Side-chain swaps in a minibinder against a probable bacterial nicotinate-nucleotide adenylyltransferase

The target is a probable nicotinate-nucleotide adenylyltransferase from bacteria.

Target sequence: MTSIGIFGGSFNPPHVAHQLVALYVLETQAVDELWLVPVFEHPLGKKPAAPFEHRVEQCERLAASLPRTRVSRAEQESGEARTVDLLEWLHRQHPGTKFALVLGTDLNAERPQWKNFDRIQQLARLITVQRGGFTQGETNLVLPEVSSTHVRALLKSGGEVSHLVPREVLAAIRAARTYT

Starting binder: MVEKKPVIVINKEEGSRATVYVYSDGSIEVETEDKNGKHKKLLNLLEKIALEYPEVFKEMYKRVKQ

Folding the sequences together gives this model.
């Protein structure tokens, strides 16, 4: 009955490319809702520069600008780091729900989540968004070249990011002094 | 010579089609066969985003291959 798109990522910070992917998915991929699922804190090694709560607030600001979009703390609540385990947990929490997983963008590249890919395909429909290029005759989106790493570097150096980051997201960043 | 490139294509079963083109300056043009205005709200939002963030759309232009 209900179909939910899962857009996982670090969102560190979210930016206009995330906004465009979200709009594309909502319009073209037959989901009732889209959930932004920010990565929780990894127990090993690599960590997002910003605290989880800062990234959740930034995602809330992005979601407010989008139809049928919300932020999910599912990674924090489940305690799961691998995509397959998160999807198993989501199915337990939402019996009868269909999930679609957004894949194949630089926006997801920071997640170590490719284990058990066959099982992932059983648990969710896959929504692939290509980086660059245009597929003839298909519903498609050309991703802009915006990276959270570039945005963070500009913020740290006092550079301008208003052309890359939605205004309400930037307001949250500045209020919490994230990435200074 | 100024040319436009497609960056978002919507091709629906119900005969609703829309293509968002971008120019090198980041401005967009929408071409649509949208019988019931199903995509009107999305397209209006995309036009607003393109006005607010032309540099993002300039990057999309560069990434489209001929």
């Amino acid at each position: 009955m209900t179909s939910i798109g899962i857009f996982g990522g670090s969102f560190n910070p979210p930016h206009v490319a995330h906004q465009l992917v979200a709009l594309y998915v909502l319009e073209t991929q037959a989901v009732d809702e889209l959930w932004l699922v920010p990565v929780f804190e990894h127990p090993l090694g690599k960590k997002p520069a910003a605290p989880f709560e800062h990234r959740v607030e930034q995602c809330e600001r992005l979601a407010a600008s989008l139809p049928r979009t919300r932020v999910s703390r599912a990674e924090q609540e489940s305690g799961e780091a691998r995509t397959v385990d998160l999807l198993e947990w989501l199915h337990r929490q939402h019996p009868g729900t269909k999930f679609a997983l957004v894949l194949g963008t630089d926006l997801n590249a920071e997640r170590p989540q490719w284990k058990n890919f066959d099982r992932i395909q059983q648990l969710a429909r896959l929504i692939t968004v290509q980086r660059g290029g245009f597929t003839q005759g298909e519903t498609n989106l050309v991703l802009p070249e915006v990276s959270s790493t570039h945005v963070r570097a500009l913020l740290k150096s006092g550079g301008e990011v208003s052309h890359l980051v939605p205004r309400e997201v930037l307001a949250a960043i500045r209020a919490a002094r994230t990435y200074t | 010579m100024v040319e436009k490139k497609p960056v978002i294509v919507i091709n629906k079963e119900e005969g609703s089609r829309a293509t968002v083109y971008v120019y090198s300056d980041g401005s967009i043009e929408v071409e649509t066969e949208d019988k019931n205005g199903k995509h009107k709200k999305l397209l209006n939002l995309l036009e607003k985003i393109a006005l607010e963030y032309p540099e993002v759309f300039k990057e999309m232009y560069k990434r489209v291959k001929q």

Nothing here is measured: the structures and all effects on binding are a model's predictions.

The first variant carries V9F in the binder's first strand, and the modelled interface deteriorates. V9 lies against target F134 and pairs backbone to backbone with target N140. With phenylalanine the binder has no reliable placement, perhaps because the ring crowds this strand pairing. The starting binder remains the parent sequence, the best so far, on which each variant is built.

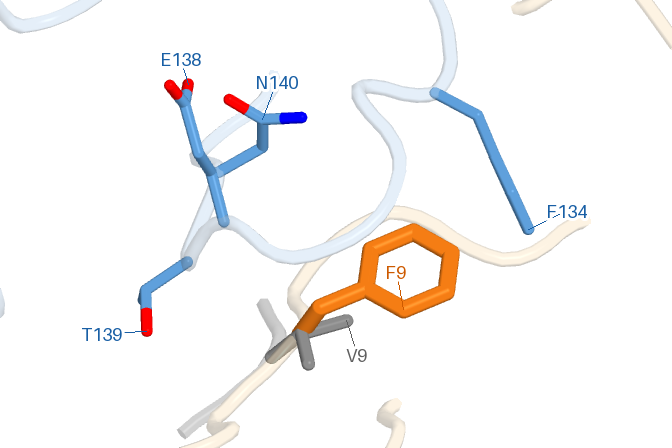
V9F beside target F134, E138, T139 and N140, with the old side chain gray, the new one orange and target residues blue. Dashes in these pictures mark polar contacts in a single prediction; the discussion ignores those that don't recur across predictions.

For L42T, in the binder's first helix, the predicted effect is strongly negative. L42 rests on target L23 and E27, and the variant has no dependable binding mode. The shorter, more polar threonine probably cannot cover this helical surface as leucine does.

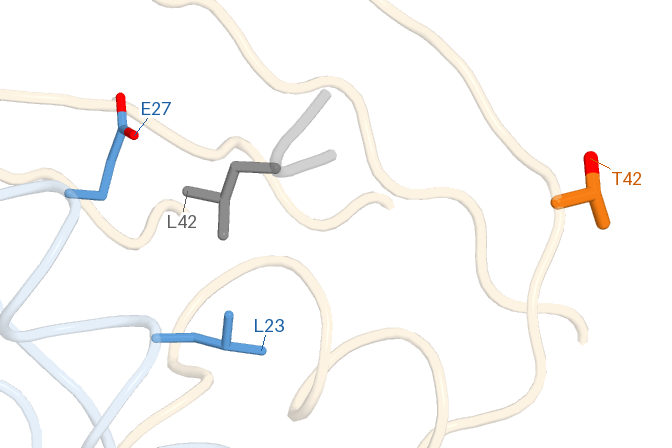
L42T, overlaid on the parent's pose, with target L23 and E27.

With P6L, H39N, L45I and E55H together, the modelled interface deteriorates. In the parent, P6 touches target F134, H39 hydrogen-bonds to E27, L45 meets L23 and E55 leans on H163. The variant's position is uncertain, and no single swap can be blamed.

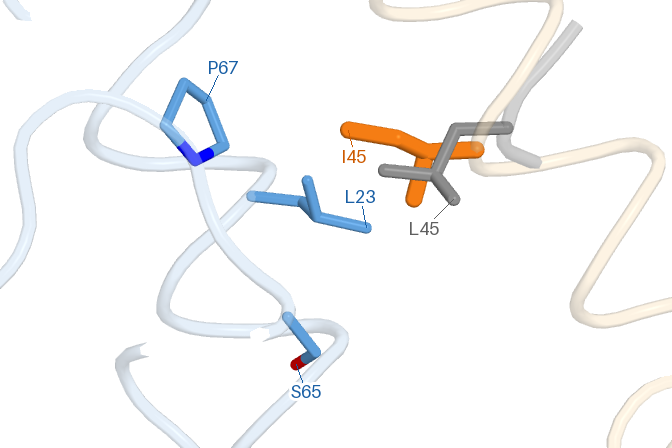
L45I with target L23, S65 and P67.

Combining V7F, K12H, H39Y and L42K has a negative predicted effect. V7 pairs with the backbone of target V142, while K12, H39 and L42 all engage target E27. Disturbing the strand and this cluster at once may be why no clear docking emerges.

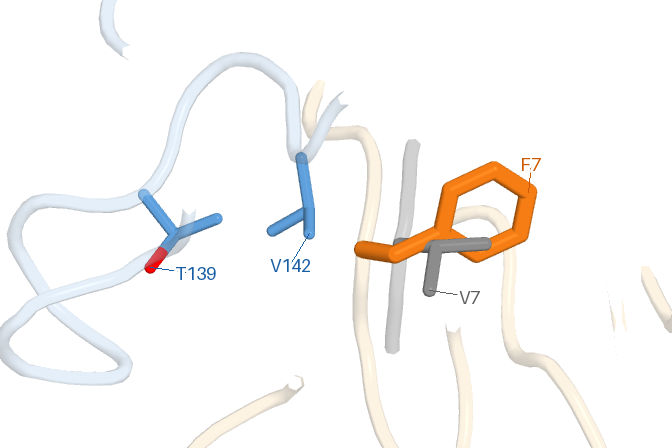
V7F with target T139 and V142.

The modelled interface deteriorates with the strand swap I10S. Isoleucine sits against target T28, whereas the serine variant cannot be placed with confidence. A polar hydroxyl may be a poor substitute for that hydrocarbon contact.

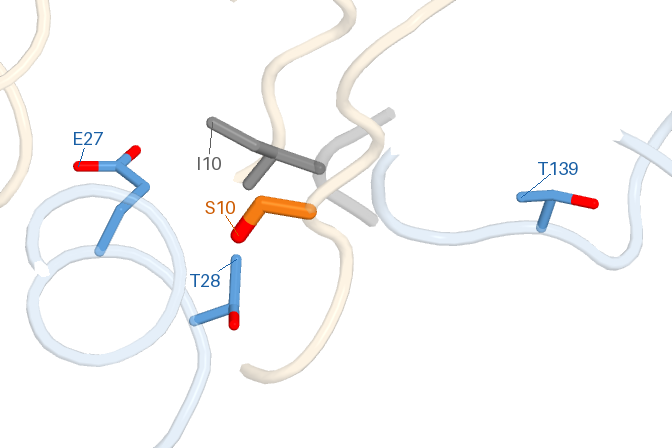
I10S with target E27, T28 and T139.

Next come N11H, L45F, Y53R and M60Q, whose joint predicted effect is strongly negative. The parent's N11 bonds to target T139, L45 contacts L23, Y53 nestles among V16, H163 and P166, and M60 covers L20 and P144. Putting polar groups on those last two patches could explain the unsettled binding mode, but the swaps are not separated.

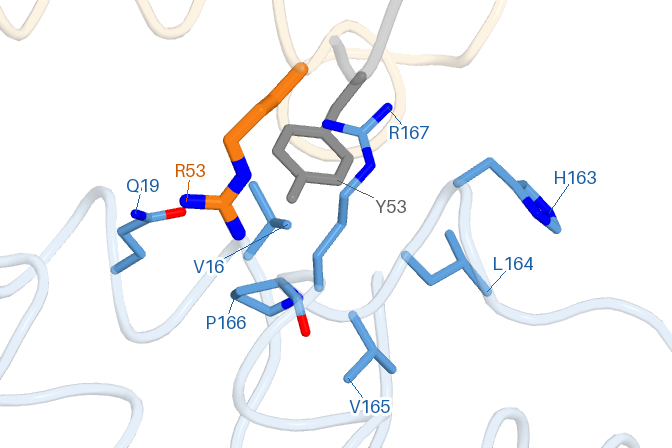
Y53R, overlaid on the parent's pose, with target V16, Q19 and H163 through R167.

M60R, in the binder's second helix, makes the modelled interface deteriorate sharply. Methionine supplies a flexible, nonpolar chain to target L20 and P144. Arginine would bring a charge to that greasy patch, a likely reason the variant finds no convincing position.

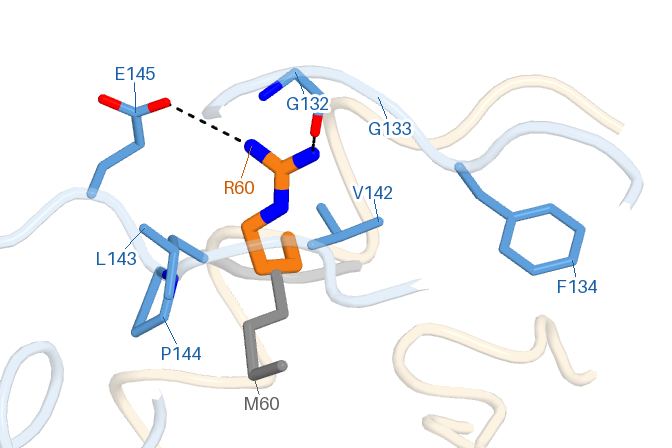
M60R with target G132 through F134 and V142 through E145.

For K12R, in the first strand, the predicted effect is positive. Lysine hydrogen-bonds to the backbone of target E27. Arginine keeps that bond, lies against E27 and adds a salt bridge, plausibly because its longer side chain reaches the carboxylate more easily. Binder R63 loses contact with target R131. K12R enters the parent sequence.

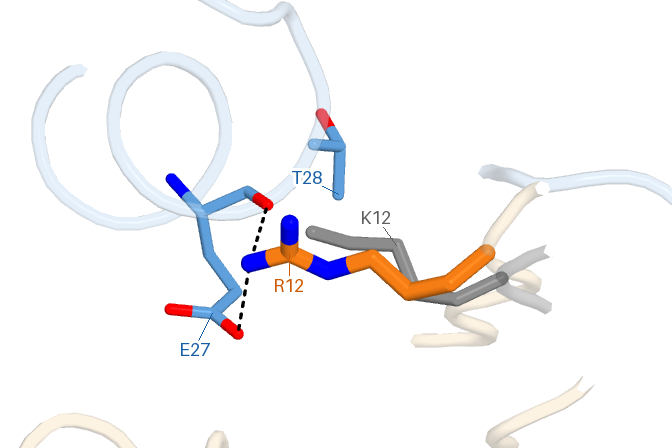
K12R with target E27 and T28.

The modelled interface deteriorates under P6I, V9H, N11V and Y53W. On the binder's strand, I6 only grazes the target, H9 keeps the N140 pairing but leaves T139, and V11 lacks asparagine's bond to the G137 backbone. W53 bonds to the backbone of target S162 but leaves V16 and V165, while binder V56 and F57 lose target V146 and L20. The larger ring may fit poorly, though its share is unknown.

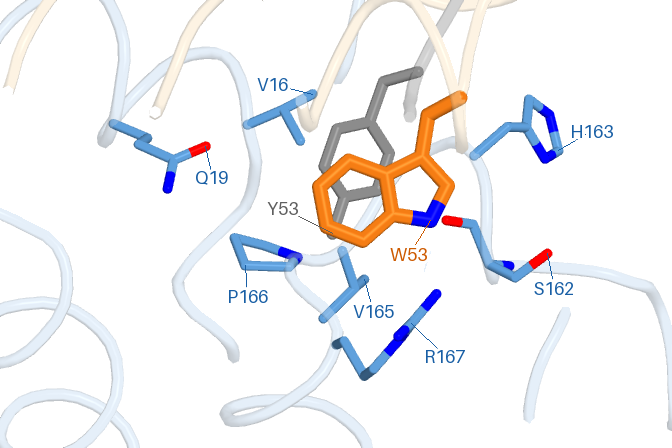
Y53W with target V16, Q19, S162, H163 and V165 through R167.

E13P, in the loop after the first strand, improves the modelled interface. Glutamate makes no lasting contact, whereas proline settles against target A30 and may also stiffen the loop. Binder N11 gains a hydrogen bond to target T139, although R12 loses its bond to the E27 backbone. The swap is carried forward.

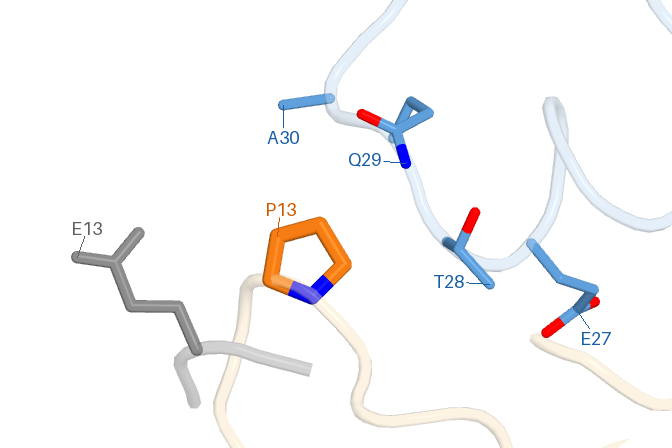
E13P, with the old binder overlaid on the new pose, beside target E27 through A30.

The predicted effect of Y53F, in the loop between the binder's helices, is strongly positive. Tyrosine contacts target V16, H163, V165 and P166 and hydrogen-bonds to the R167 backbone. Phenylalanine gives up that bond, keeps the packing and adds L164, suggesting that the ring seats better without a hydroxyl. Binder E52 now bonds to the R167 backbone and P13 reaches target Q29, while P6 and V9 lose some packing. F53 joins the parent sequence.

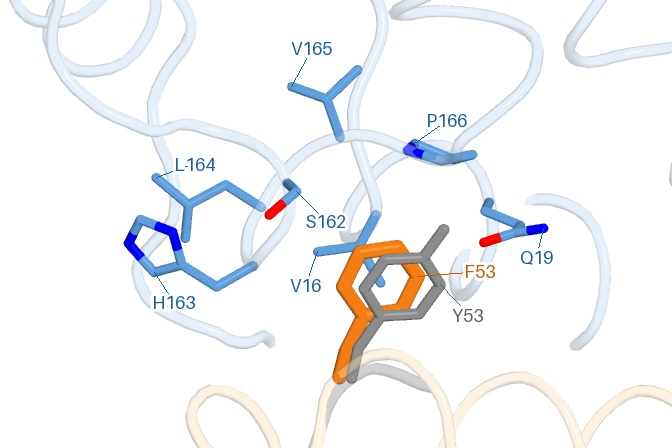
Y53F with target V16, Q19 and S162 through P166.

With V9Y, H39K, E59H and V64F, the modelled interface deteriorates greatly. In the parent, V9 pairs with target N140, H39 bonds to E27, E59 brushes E145, and V64 contacts F134 and V142. The variant cannot be positioned reliably. A ring at position 9 echoes V9F, but any of these swaps could contribute.

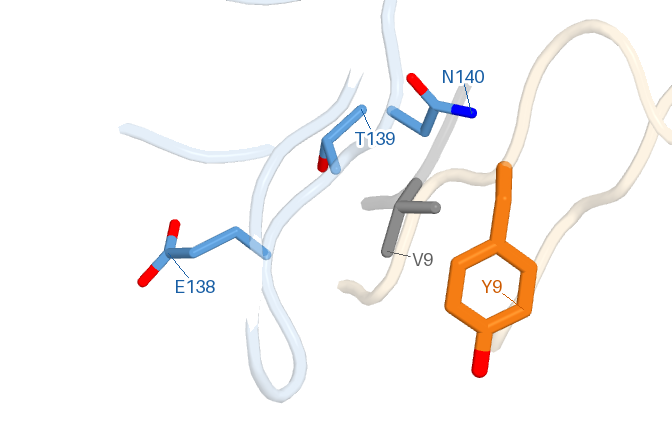
V9Y with target E138, T139 and N140.

P6M, L42V, F53K and R63I together have a large negative predicted effect. P6 is only near target F134, but L42 spans L26, E27 and P67, F53 fills the pocket by V16, and R63 bonds to the L143 backbone. A shorter residue at 42 and a charge at 53 are plausible, unproven causes of the uncertain docking.

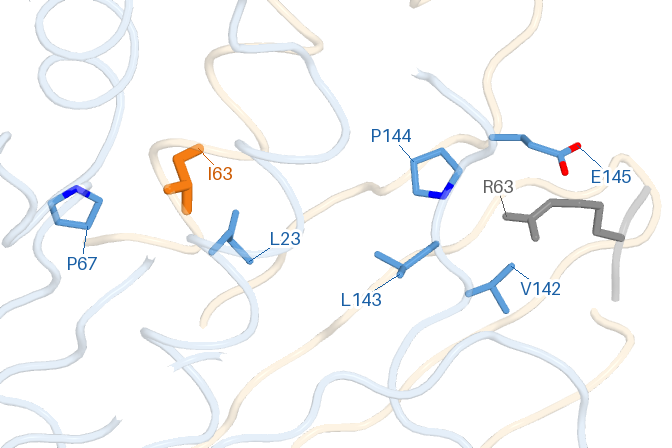
R63I, overlaid on the parent's pose, with target L23, P67 and V142 through E145.

The modelled interface improves with I10A, L45I, E59Q and R63K. A10 largely gives up isoleucine's packing on target E27 and T28, while I45 keeps L23 and L66 and adds P67. Q59 removes a negative charge near target E145, bonds to its backbone and lies against P144. K63 retains the L143 backbone bond and adds V142 contact and a salt bridge with E145. Better charge matching may drive the gain, but no swap is isolated. All four enter the parent sequence.

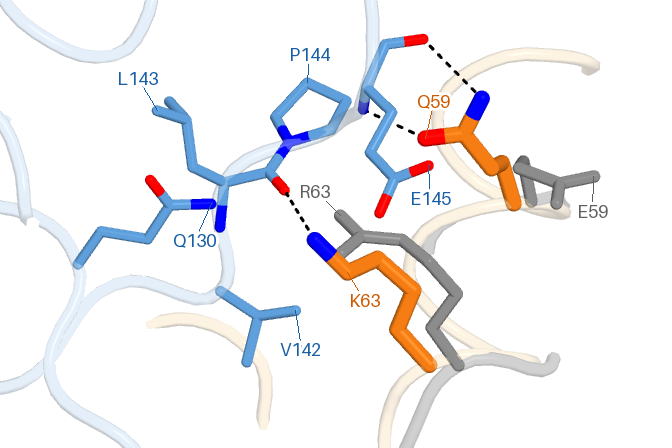
R63K and E59Q with target Q130 and V142 through E145.

N11D leaves the modelled interface about the same. Asparagine hydrogen-bonds to target T139 and the G137 backbone, while aspartate only skims E27, T28 and T139. The contacts do not explain why the loss costs so little. The parent keeps N11.

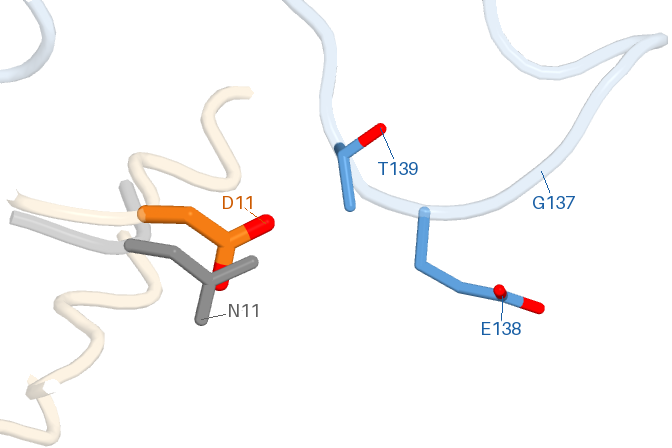
N11D with target G137, E138 and T139.

For F53L the predicted effect is negative. Leucine still meets target V16 and H163 but loses L164, V165 and P166, so it appears too small for the pocket. Binder I49 also loses target L20 and N11 its bonds to T139, although E52 gains a salt bridge with R167. F53 stays.

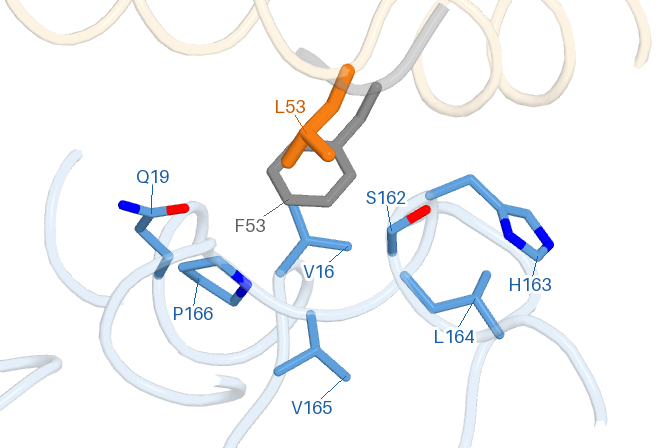
F53L with target V16, Q19 and S162 through P166.

M60Q on its own makes the modelled interface deteriorate. Glutamine keeps target P144 and hydrogen-bonds to the V142 backbone, but loses methionine's packing on L20 and V142. Binder K63 also leaves V142. As with arginine, a polar tip seems ill suited here, and M60 is retained.

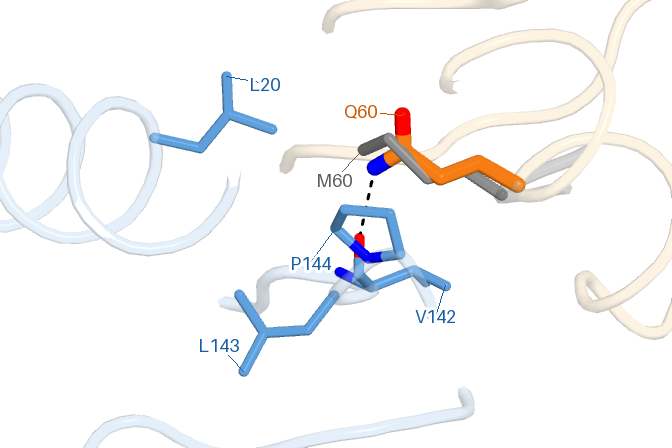
M60Q with target L20 and V142 through P144.

The predicted effect of E52A, in the first helix, is roughly neutral. Glutamate bonds to the backbone of target R167, while alanine makes no regular contact, suggesting that this bond is dispensable. The parent keeps E52.

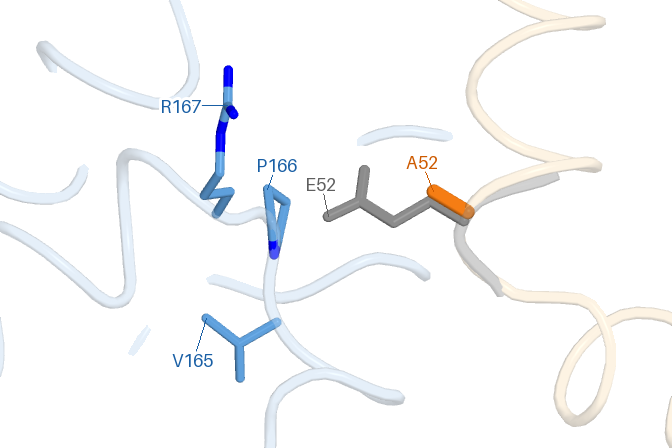
E52A with target V165, P166 and R167.

The best design carries I10A, K12R, E13P, L45I, Y53F, E59Q and R63K. Its modelled interface is confidently placed and greatly improved over the start.

Final binder: MVEKKPVIVANRPEGSRATVYVYSDGSIEVETEDKNGKHKKLLNILEKIALEFPEVFKQMYKKVKQ

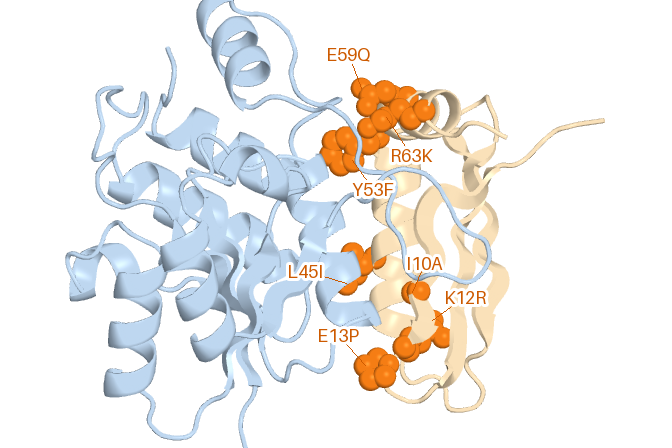
The final complex, with the target pale blue, the binder pale orange and side chains that differ from the start as orange spheres.

The predictions favor a binder that combines strand pairing with well-fitted nonpolar packing. Binder V7 and V9 pair with the backbone of target V142 and N140, and position 9 does better with valine than with a ring. Phenylalanine is the preferred residue tried at 53, in the pocket formed by target V16 and H163 through P166. M60 covers target L20, V142 and P144, while L42 and I45 cover the surface around L23 and P67.

Around these contacts, the model favors arginine at 12 for target E27 and proline at 13 against A30. Neutral Q59 and positive K63 suit target E145, though they are supported only as part of a group. The hydrogen bonds from binder positions 11 and 52 appear to matter less. The changes predicted to be worth avoiding are a polar or charged residue at 60, a smaller or hydroxyl-bearing one at 53, threonine at 42 and serine at 10.